# Substitutions in a minibinder against a DjlA N-terminal domain-containing protein

The target, a bacterial co-chaperone DjlA N-terminal domain-containing protein: MEKNEFKKLLFKVAFCTMACDGHIDEREIDEMKMMDKKTSFFHDIDLSEELSELISELDKNGVQIINDLFKTLKDNILNPIQELIILEVALRIINADDKHDENEIKFIHFLRANLKLHDKEIVDRFGEINILHTSSTKNVVREGNKRDFTKDLTLPKLSEIKKINFDLK

The starting design, an 87-residue minibinder: NEEDESGLTDDEKFSLLDVKDSIGNLEYFVERIKKKSKKGKLIEVKWLEGARNRAVKLKALIGKKYTLPSRHIKIIDKLKDKIKKSL

Modelled complex:
Amino acid sequence: MEKNEFKKLLFKVAFCTMACDGHIDEREIDEMKMMDKKTSFFHDIDLSEELSELISELDKNGVQIINDLFKTLKDNILNPIQELIILEVALRIINADDKHDENEIKFIHFLRANLKLHDKEIVDRFGEINILHTSSTKNVVREGNKRDFTKDLTLPKLSEIKKINFDLK
Amino acid sequence: NEEDESGLTDDEKFSLLDVKDSIGNLEYFVERIKKKSKKGKLIEVKWLEGARNRAVKLKALIGKKYTLPSRHIKIIDKLKDKIKKSL
Repeated sequence: MEKNEFKKLLFKVAFCTMACDGHIDEREIDEMKMMDKKTSFFHDIDLSEELSELISELDKNGVQIINDLFKTLKDNILNPIQELIILEVALRIINADDKHDENEIKFIHFLRANLKLHDKEIVDRFGEINILHTSSTKNVVREGNKRDFTKDLTLPKLSEIKKINFDLK
Repeated sequence: NEEDESGLTDDEKFSLLDVKDSIGNLEYFVERIKKKSKKGKLIEVKWLEGARNRAVKLKALIGKKYTLPSRHIKIIDKLKDKIKKSL
């Protein structure tokens, strides 16, 4: 996958992680700003334009934006470091507040299940994190495969999303 | 810059970028650990351990095949000391 396409994918991962519990928290937005300042994850991407495109996709397709993300992960060849960075983006958003919403836990489990990483690679980068262990993700995915992850999911209203201002120039 | 990346494979170039990003992350994580509750510190310690593992991997990967600017090596050594003090 080309560098700019991968950076847009990372931003979409961050957006979907924030949106999956039905509201967007200011602390999650602050974490995205910090990732932009301290890493190259979103460097050279017009984040205002990319956010507008994701809002348009959400408005037109609703929760399918998340299923489209999972399809993109399945349809593309990613190296192990790219897959680890995808997990890092999601984990930083989930850990930005002091609460771990049940939908965010399910989202990260489905995200992990769409990657080809071994537990050793995850432990080498993040330390031991129980929610990313293979046995935990297999159980959630097996239970959830009878149903679309996005079933019963409520995305944020457009009025909440329009309040997002990354002030990213 | 001092280094010429033209002799690196695409995977090596991406690994180098990931290492450069880790420097920014390590500094941020050290500051976050100071502000967390006891339970939050345990989560951040796991992330700090992972960042330390990437720093060790960087030394093994780059120090034999590729010369980093001296400032990057100094930053890695400084952050290793900060991680040790925070743990």

The site was largely helical. On one side the target presented Glu31, Met34 and Lys38, followed by a loop carrying Thr39 and Ser40. Another helix supplied Ile81, Ile85, Leu91 and Arg92, and the stretch from Arg125 to Glu128 completed a surface that mixed charges with hydrophobic patches. The binder met it with two helices, the first contributing residues from Phe14 to Arg32 and the second Lys46, Trp47 and Arg54. All structures and binding outcomes here were computed, and none was measured.

Round 1. The call for R54D was that predicted binding fell sharply from that of the starting design. The binder's Arg54 had lain against target Arg125 despite their shared positive charge. Aspartate might have seemed the more natural partner, yet the variant could not be placed with confidence. Arginines can stack through their flat guanidinium groups, so reach and shape may have mattered more than charge.

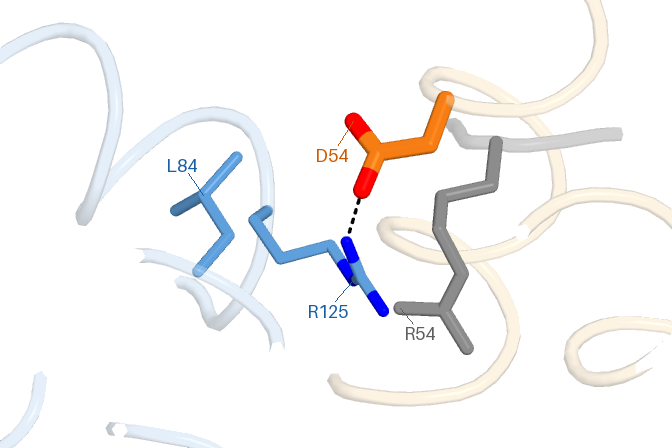
R54D beside target Leu84 and Arg125, with the old side chain in gray, the new one in orange and target residues in blue. Here and below, any dashes link polar atoms that lie close in one sampled model; only those that persist from model to model count as bonds in the text.

Round 2. The variant carrying Y28F and W47N was predicted to bind far less strongly than the start, still the best design so far. Binder Tyr28 had hydrogen-bonded to target Glu31 and touched Met34, while binder Trp47 had rested on target Leu91 and Arg92. Without the hydroxyl and the large indole ring, no reliable arrangement emerged, and the cost could not be divided between the two substitutions.

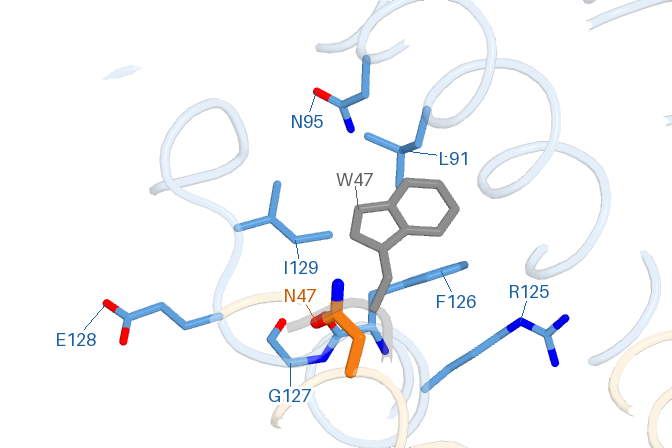
W47N among target residues including Leu91, Asn95, Arg125 and Phe126.

Round 3. Within the binder, R54G greatly decreased predicted affinity. Glycine left no side chain to lie along target Arg125 and may also have loosened the second helix. The binder's placement became uncertain, so simply removing the like charge had brought no benefit.

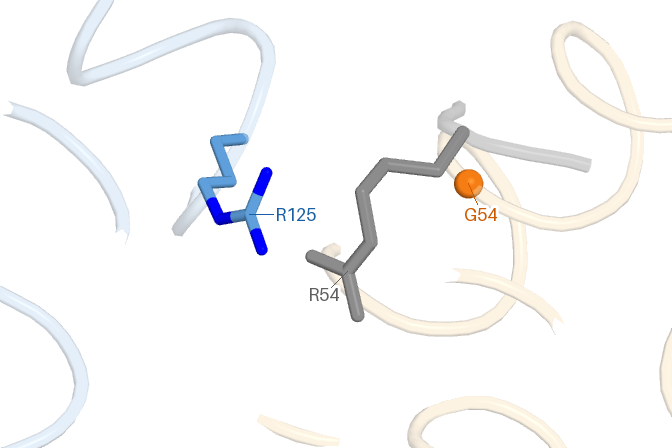
R54G laid onto the earlier design's pose, next to target Arg125.

Round 4. For R54W, modelled binding was far down. Tryptophan offered a flat ring that could in principle stack on target Arg125, but no convincing complex resulted. Bulk and planarity alone apparently could not replace arginine's flexible stem and polar tip.

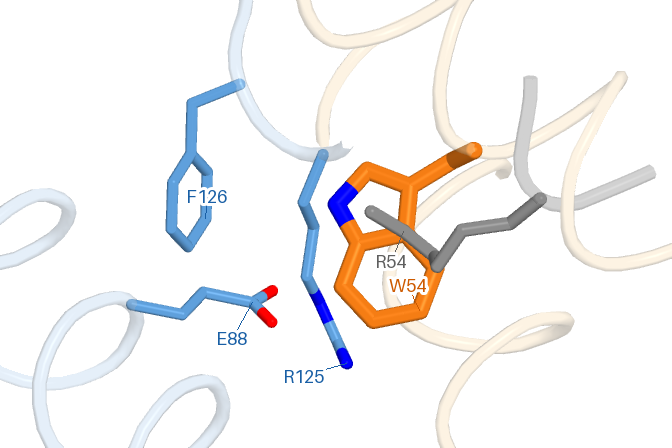
R54W with target Glu88, Arg125 and Phe126.

Round 5. The D21E variant was expected to bind much more weakly than the best design so far. Asp21, on the binder's first helix, had nestled against target Thr39 and Ser40, hydrogen-bonding to both the backbone and the side chain of the serine. Glutamate kept the charge but added a methylene, and the docking became unreliable. The loop probably required the carboxylate at a precise distance.

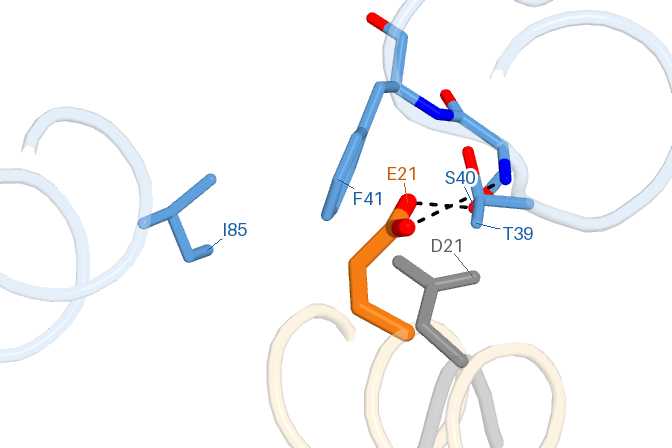
D21E beside target Thr39, Ser40, Phe41 and Ile85.

Round 6. Together, D21P and Y28N lowered computed affinity severely and left the binding mode unresolved. Proline removed the carboxylate that had held target Ser40, and it tends to distort helices. Asparagine gave up the ring that had lain against target Glu31 and Met34. The previous round made position 21 a plausible culprit, though this pair could not establish that.

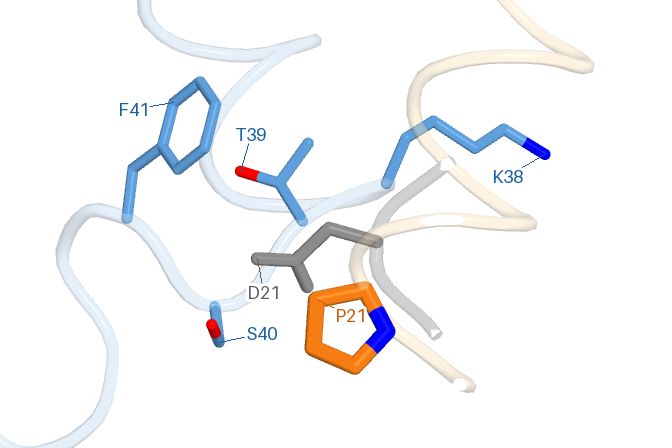
D21P superimposed on the earlier design's pose, with target Lys38, Thr39, Ser40 and Phe41.

Round 7. The prediction for D18E with G24E was a steep drop in binding. Binder Asp18 had touched target Ile81 and formed a salt bridge with Arg125, while binder Gly24 had only grazed target Lys38. Either a longer acid at 18 or new bulk and charge at 24 could have disturbed the fit, and there was no trustworthy structure to distinguish them.

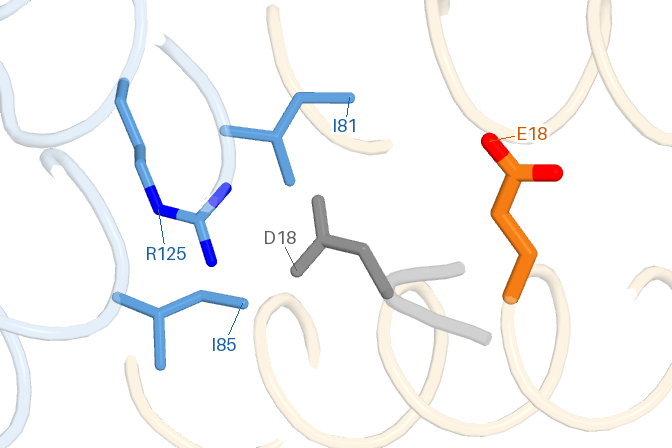
D18E near target Ile81, Ile85 and Arg125.

Round 8. With D21S, the binder was predicted to bind less strongly, a plain loss though smaller than with glutamate. Serine is short and can hydrogen-bond, but it lacks the carboxylate that had engaged target Ser40, and the pose was again in doubt. Aspartate's length and charge both seemed to count.

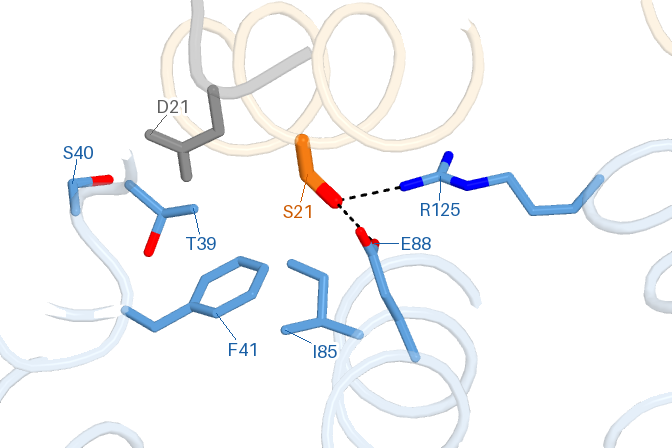
D21S with nearby target residues, including Thr39, Ser40 and Phe41.

Round 9. The K46Q substitution left predicted affinity about unchanged. Lys46, on the binder's second helix, had leaned on target Glu128 and hydrogen-bonded to its backbone, whereas glutamine settled against neighbouring Gly127. That hydrogen bond looked dispensable, but the substitution was not carried forward.

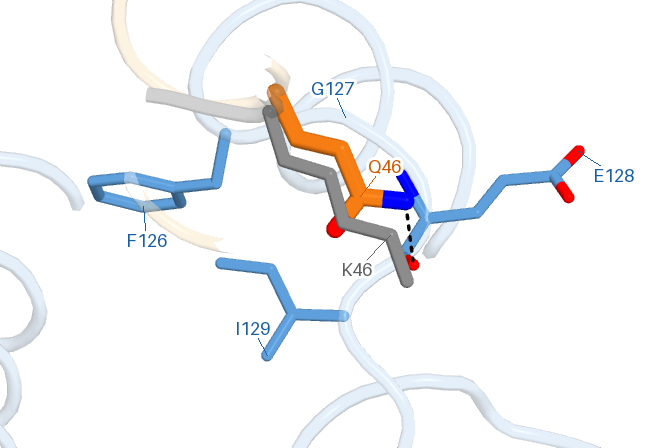
K46Q alongside the target segment from Phe126 to Ile129.

Round 10. The call for L17F was a large fall in modelled binding. Binder Leu17 had sat against target Ser40, the same residue held by binder Asp21. A rigid ring may have fitted poorly beside that loop, but with no dependable pose the cause remained open. The starting design stayed in place.

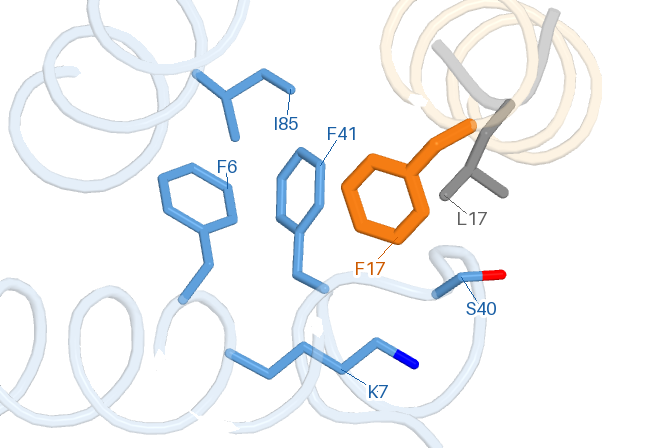
L17F with target Phe6, Lys7, Ser40, Phe41 and Ile85.

Round 11. The L48A variant was predicted to bind far more strongly and became the best design so far. Neither leucine nor alanine at this second-helix position made a persistent contact with the target, so direct contacts did not explain the gain. Elsewhere, binder Asn25 came to rest on target Arg92, binder Trp47 reached target Glu88, and the binder's own Glu31 formed a salt bridge with target Lys38. Binder Arg32 lost its hydrogen bond to the backbone of target Asn95. A smaller, helix-favoring residue perhaps let the binder's helices settle differently against the site.

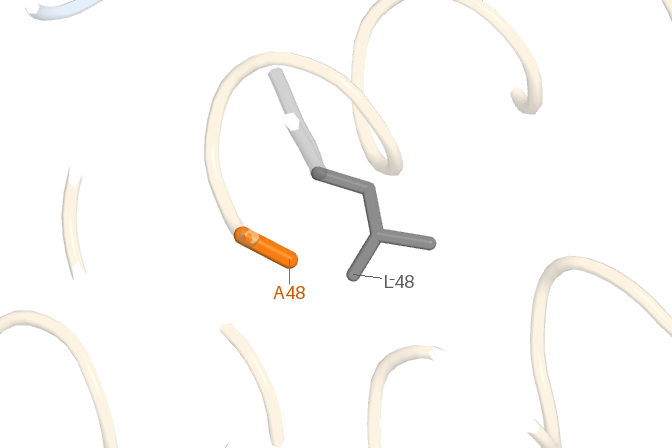
L48A, with no target residue near enough to be drawn.

Round 12. Added to L48A, the pair Y28G and G40Q increased predicted affinity, and both were kept. Gly28 gave up tyrosine's hydrogen bond to target Glu31 and merely brushed Met34 and Lys38. On the second helix, Gln40 hydrogen-bonded to the backbone of target Asn95 and Ala96, where glycine had made no lasting contact. Binder Arg32 now paired with target Asp30 and lay on Met34, and binder Lys36 paired with target Glu31. Against that, binder Leu17 left target Ser40, binder Lys46 left target Gly127, and binder Asn25 lost its hydrogen bond to target Arg92. Removing the ring may have opened the acidic patch to the basic side chains, but neither substitution was tested alone.

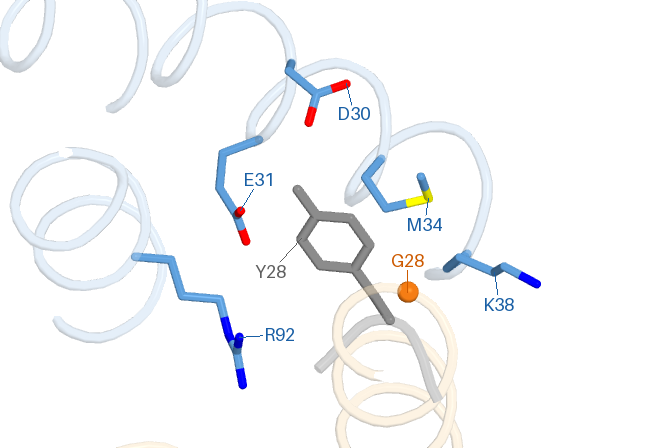
Y28G with target Asp30, Glu31, Met34, Lys38 and Arg92.

Round 13. For G28Y with R54L, computed binding was far below that of the new best design. The restored tyrosine lay on target Lys38 and Thr39, and the leucine took up target Ile81 and Leu84 in place of Arg125. The whole binder shifted. Its Ser15, Asp18 and Val19 gained contacts with target Asn79, Ile85 and Ile81, respectively, but its Phe14 left Ile81, its Asp21 left Thr39, and its Asp18 lost the salt bridge to Arg125. This agreed with the other losses at position 54, although the tyrosine may have contributed.

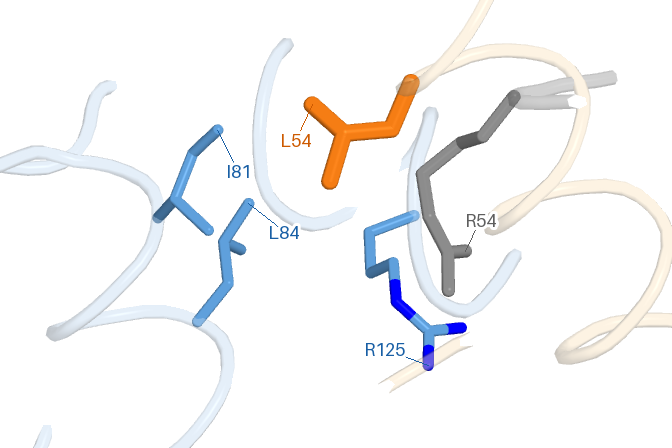
R54L with target Ile81, Leu84 and Arg125.

Round 14. The variant with F14Q and Q40H was expected to bind about as strongly as the best design so far, and was not retained. Binder Phe14 had covered target Ile81 and Gln82; glutamine stayed on Ile81 and added a hydrogen bond to Asn79. Binder His40 rested on target Asn95 and kept the bond to its backbone, though not to that of Ala96. Binder Arg32 lost its bridge to target Asp30. Gains and losses may have roughly cancelled.

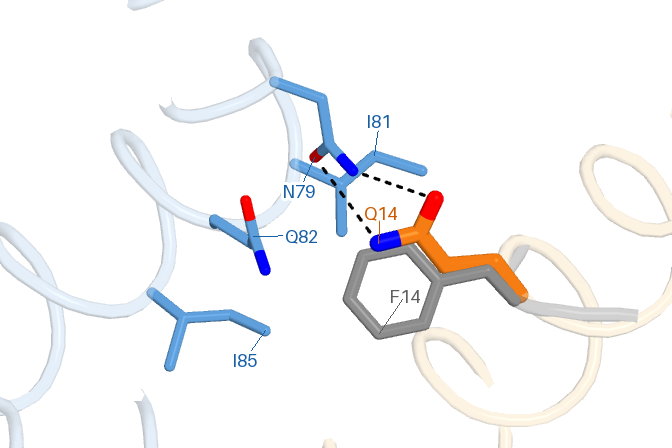
F14Q beside target Asn79, Ile81, Gln82 and Ile85.

Round 15. In the binder's first helix, L17Y and E27Q did not appreciably alter predicted affinity, and neither was kept. Leu17 and Glu27 had only skimmed target Ser40 and Lys38, respectively, and their replacements made no stable contact. Tolerance of tyrosine argued against a simple size limit at position 17. Phenylalanine had been tried in the starting design, where that position lay more firmly against the target, so the background may have made the difference.

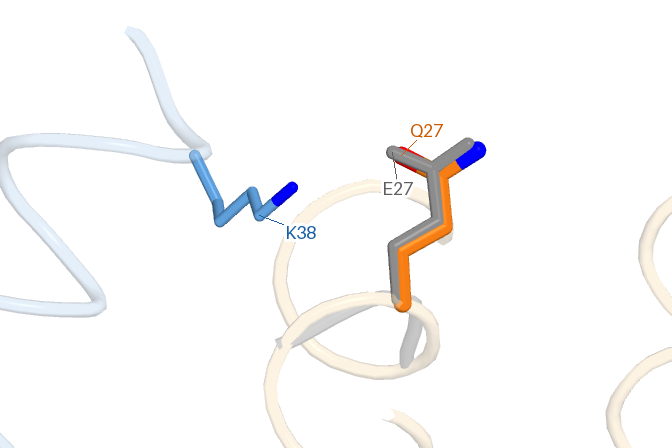
E27Q near target Lys38.

Round 16. The call for K39E with Q40A was that predicted binding stayed flat, and the best design was unchanged. The binder lost a glancing contact between its Lys39 and target His100, along with the hydrogen bonds from its Gln40 to target Asn95 and Ala96. Those bonds thus appeared to be worth little, which pointed indirectly to Gly28 in round 12, unless Glu39 was compensating here.

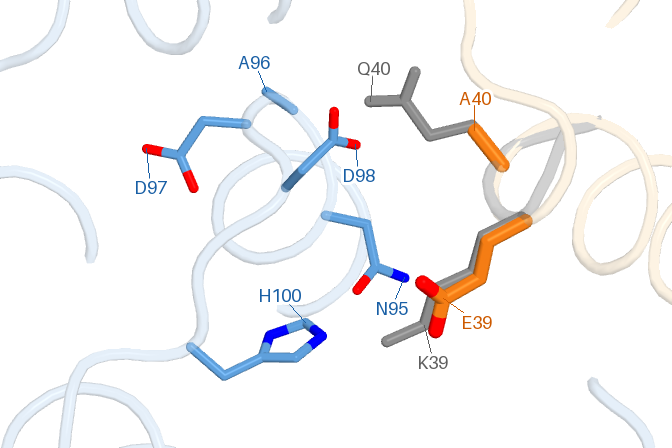
Q40A and K39E with target Asn95, Ala96, Asp97, Asp98 and His100.

Round 17. With D18E alone, modelled binding was about as strong as in the best design so far, and the substitution was not adopted. Glutamate preserved the contact with target Ile81 and the bridge to Arg125, and it reached Ile85 at the price of approaching the like-charged Glu88. Binder Ser22 and the backbone of binder Trp47 gained hydrogen bonds to target Arg125, and Trp47 also met target Asn95. This cast suspicion on G24E in round 7, although the background had since changed.

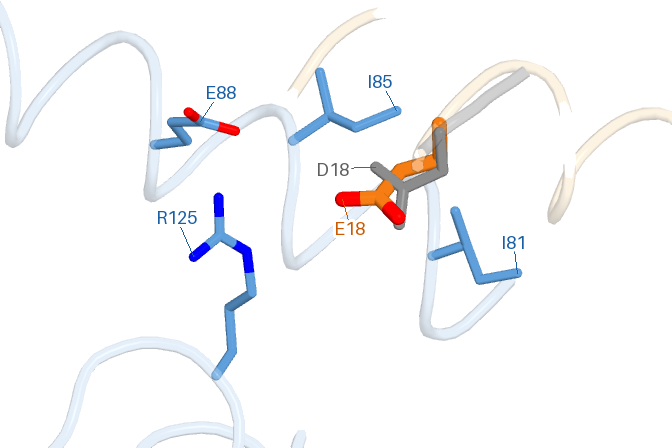
D18E with target Ile81, Ile85, Glu88 and Arg125.

The best design overall came from round 12, carried Y28G, G40Q and L48A, and was predicted to bind far more strongly than the start, with a confidently modelled interface. Its sequence was: NEEDESGLTDDEKFSLLDVKDSIGNLEGFVERIKKKSKKQKLIEVKWAEGARNRAVKLKALIGKKYTLPSRHIKIIDKLKDKIKKSL

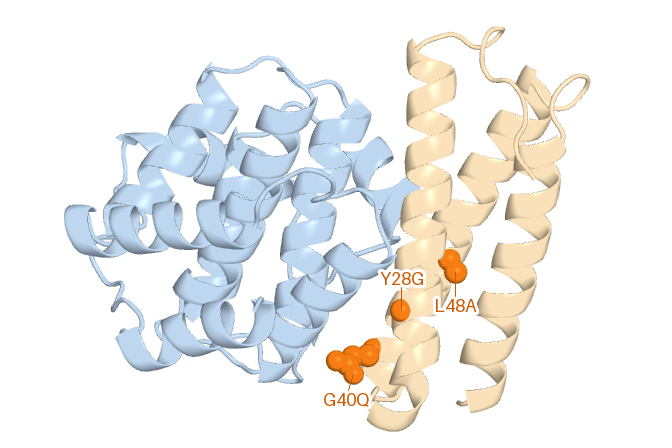
The whole final complex, with the target in pale blue, the binder in pale orange and the side chains that differ from the start as orange spheres.

For this target, the predictions most clearly favored a binder with aspartate at 21, to hydrogen-bond to target Ser40, and arginine at 54, to lie against target Arg125. Every variant replacing either did worse, even with a conservative change or an apparently better charge match. Around these, the favored interface had an acid of either length at 18 for target Arg125, and Trp47 against target Leu91, Arg92 and Phe126, although the tryptophan was never changed alone. Complementary charges completed it: binder Arg32 and Lys36 faced the target's Asp30 and Glu31 patch, binder Glu31 faced target Lys38, and binder Glu44 faced target Arg92.

The predictions also favored small residues in the binder, alanine at 48 and, less certainly, glycine at 28, while positions 14, 27, 39, 40 and 46 accepted the alternatives tried. Beyond preserving Asp21 and Arg54, they suggested caution over phenylalanine at 17 and, on the evidence of paired substitutions only, over glutamate at 24 or a small polar residue at 47.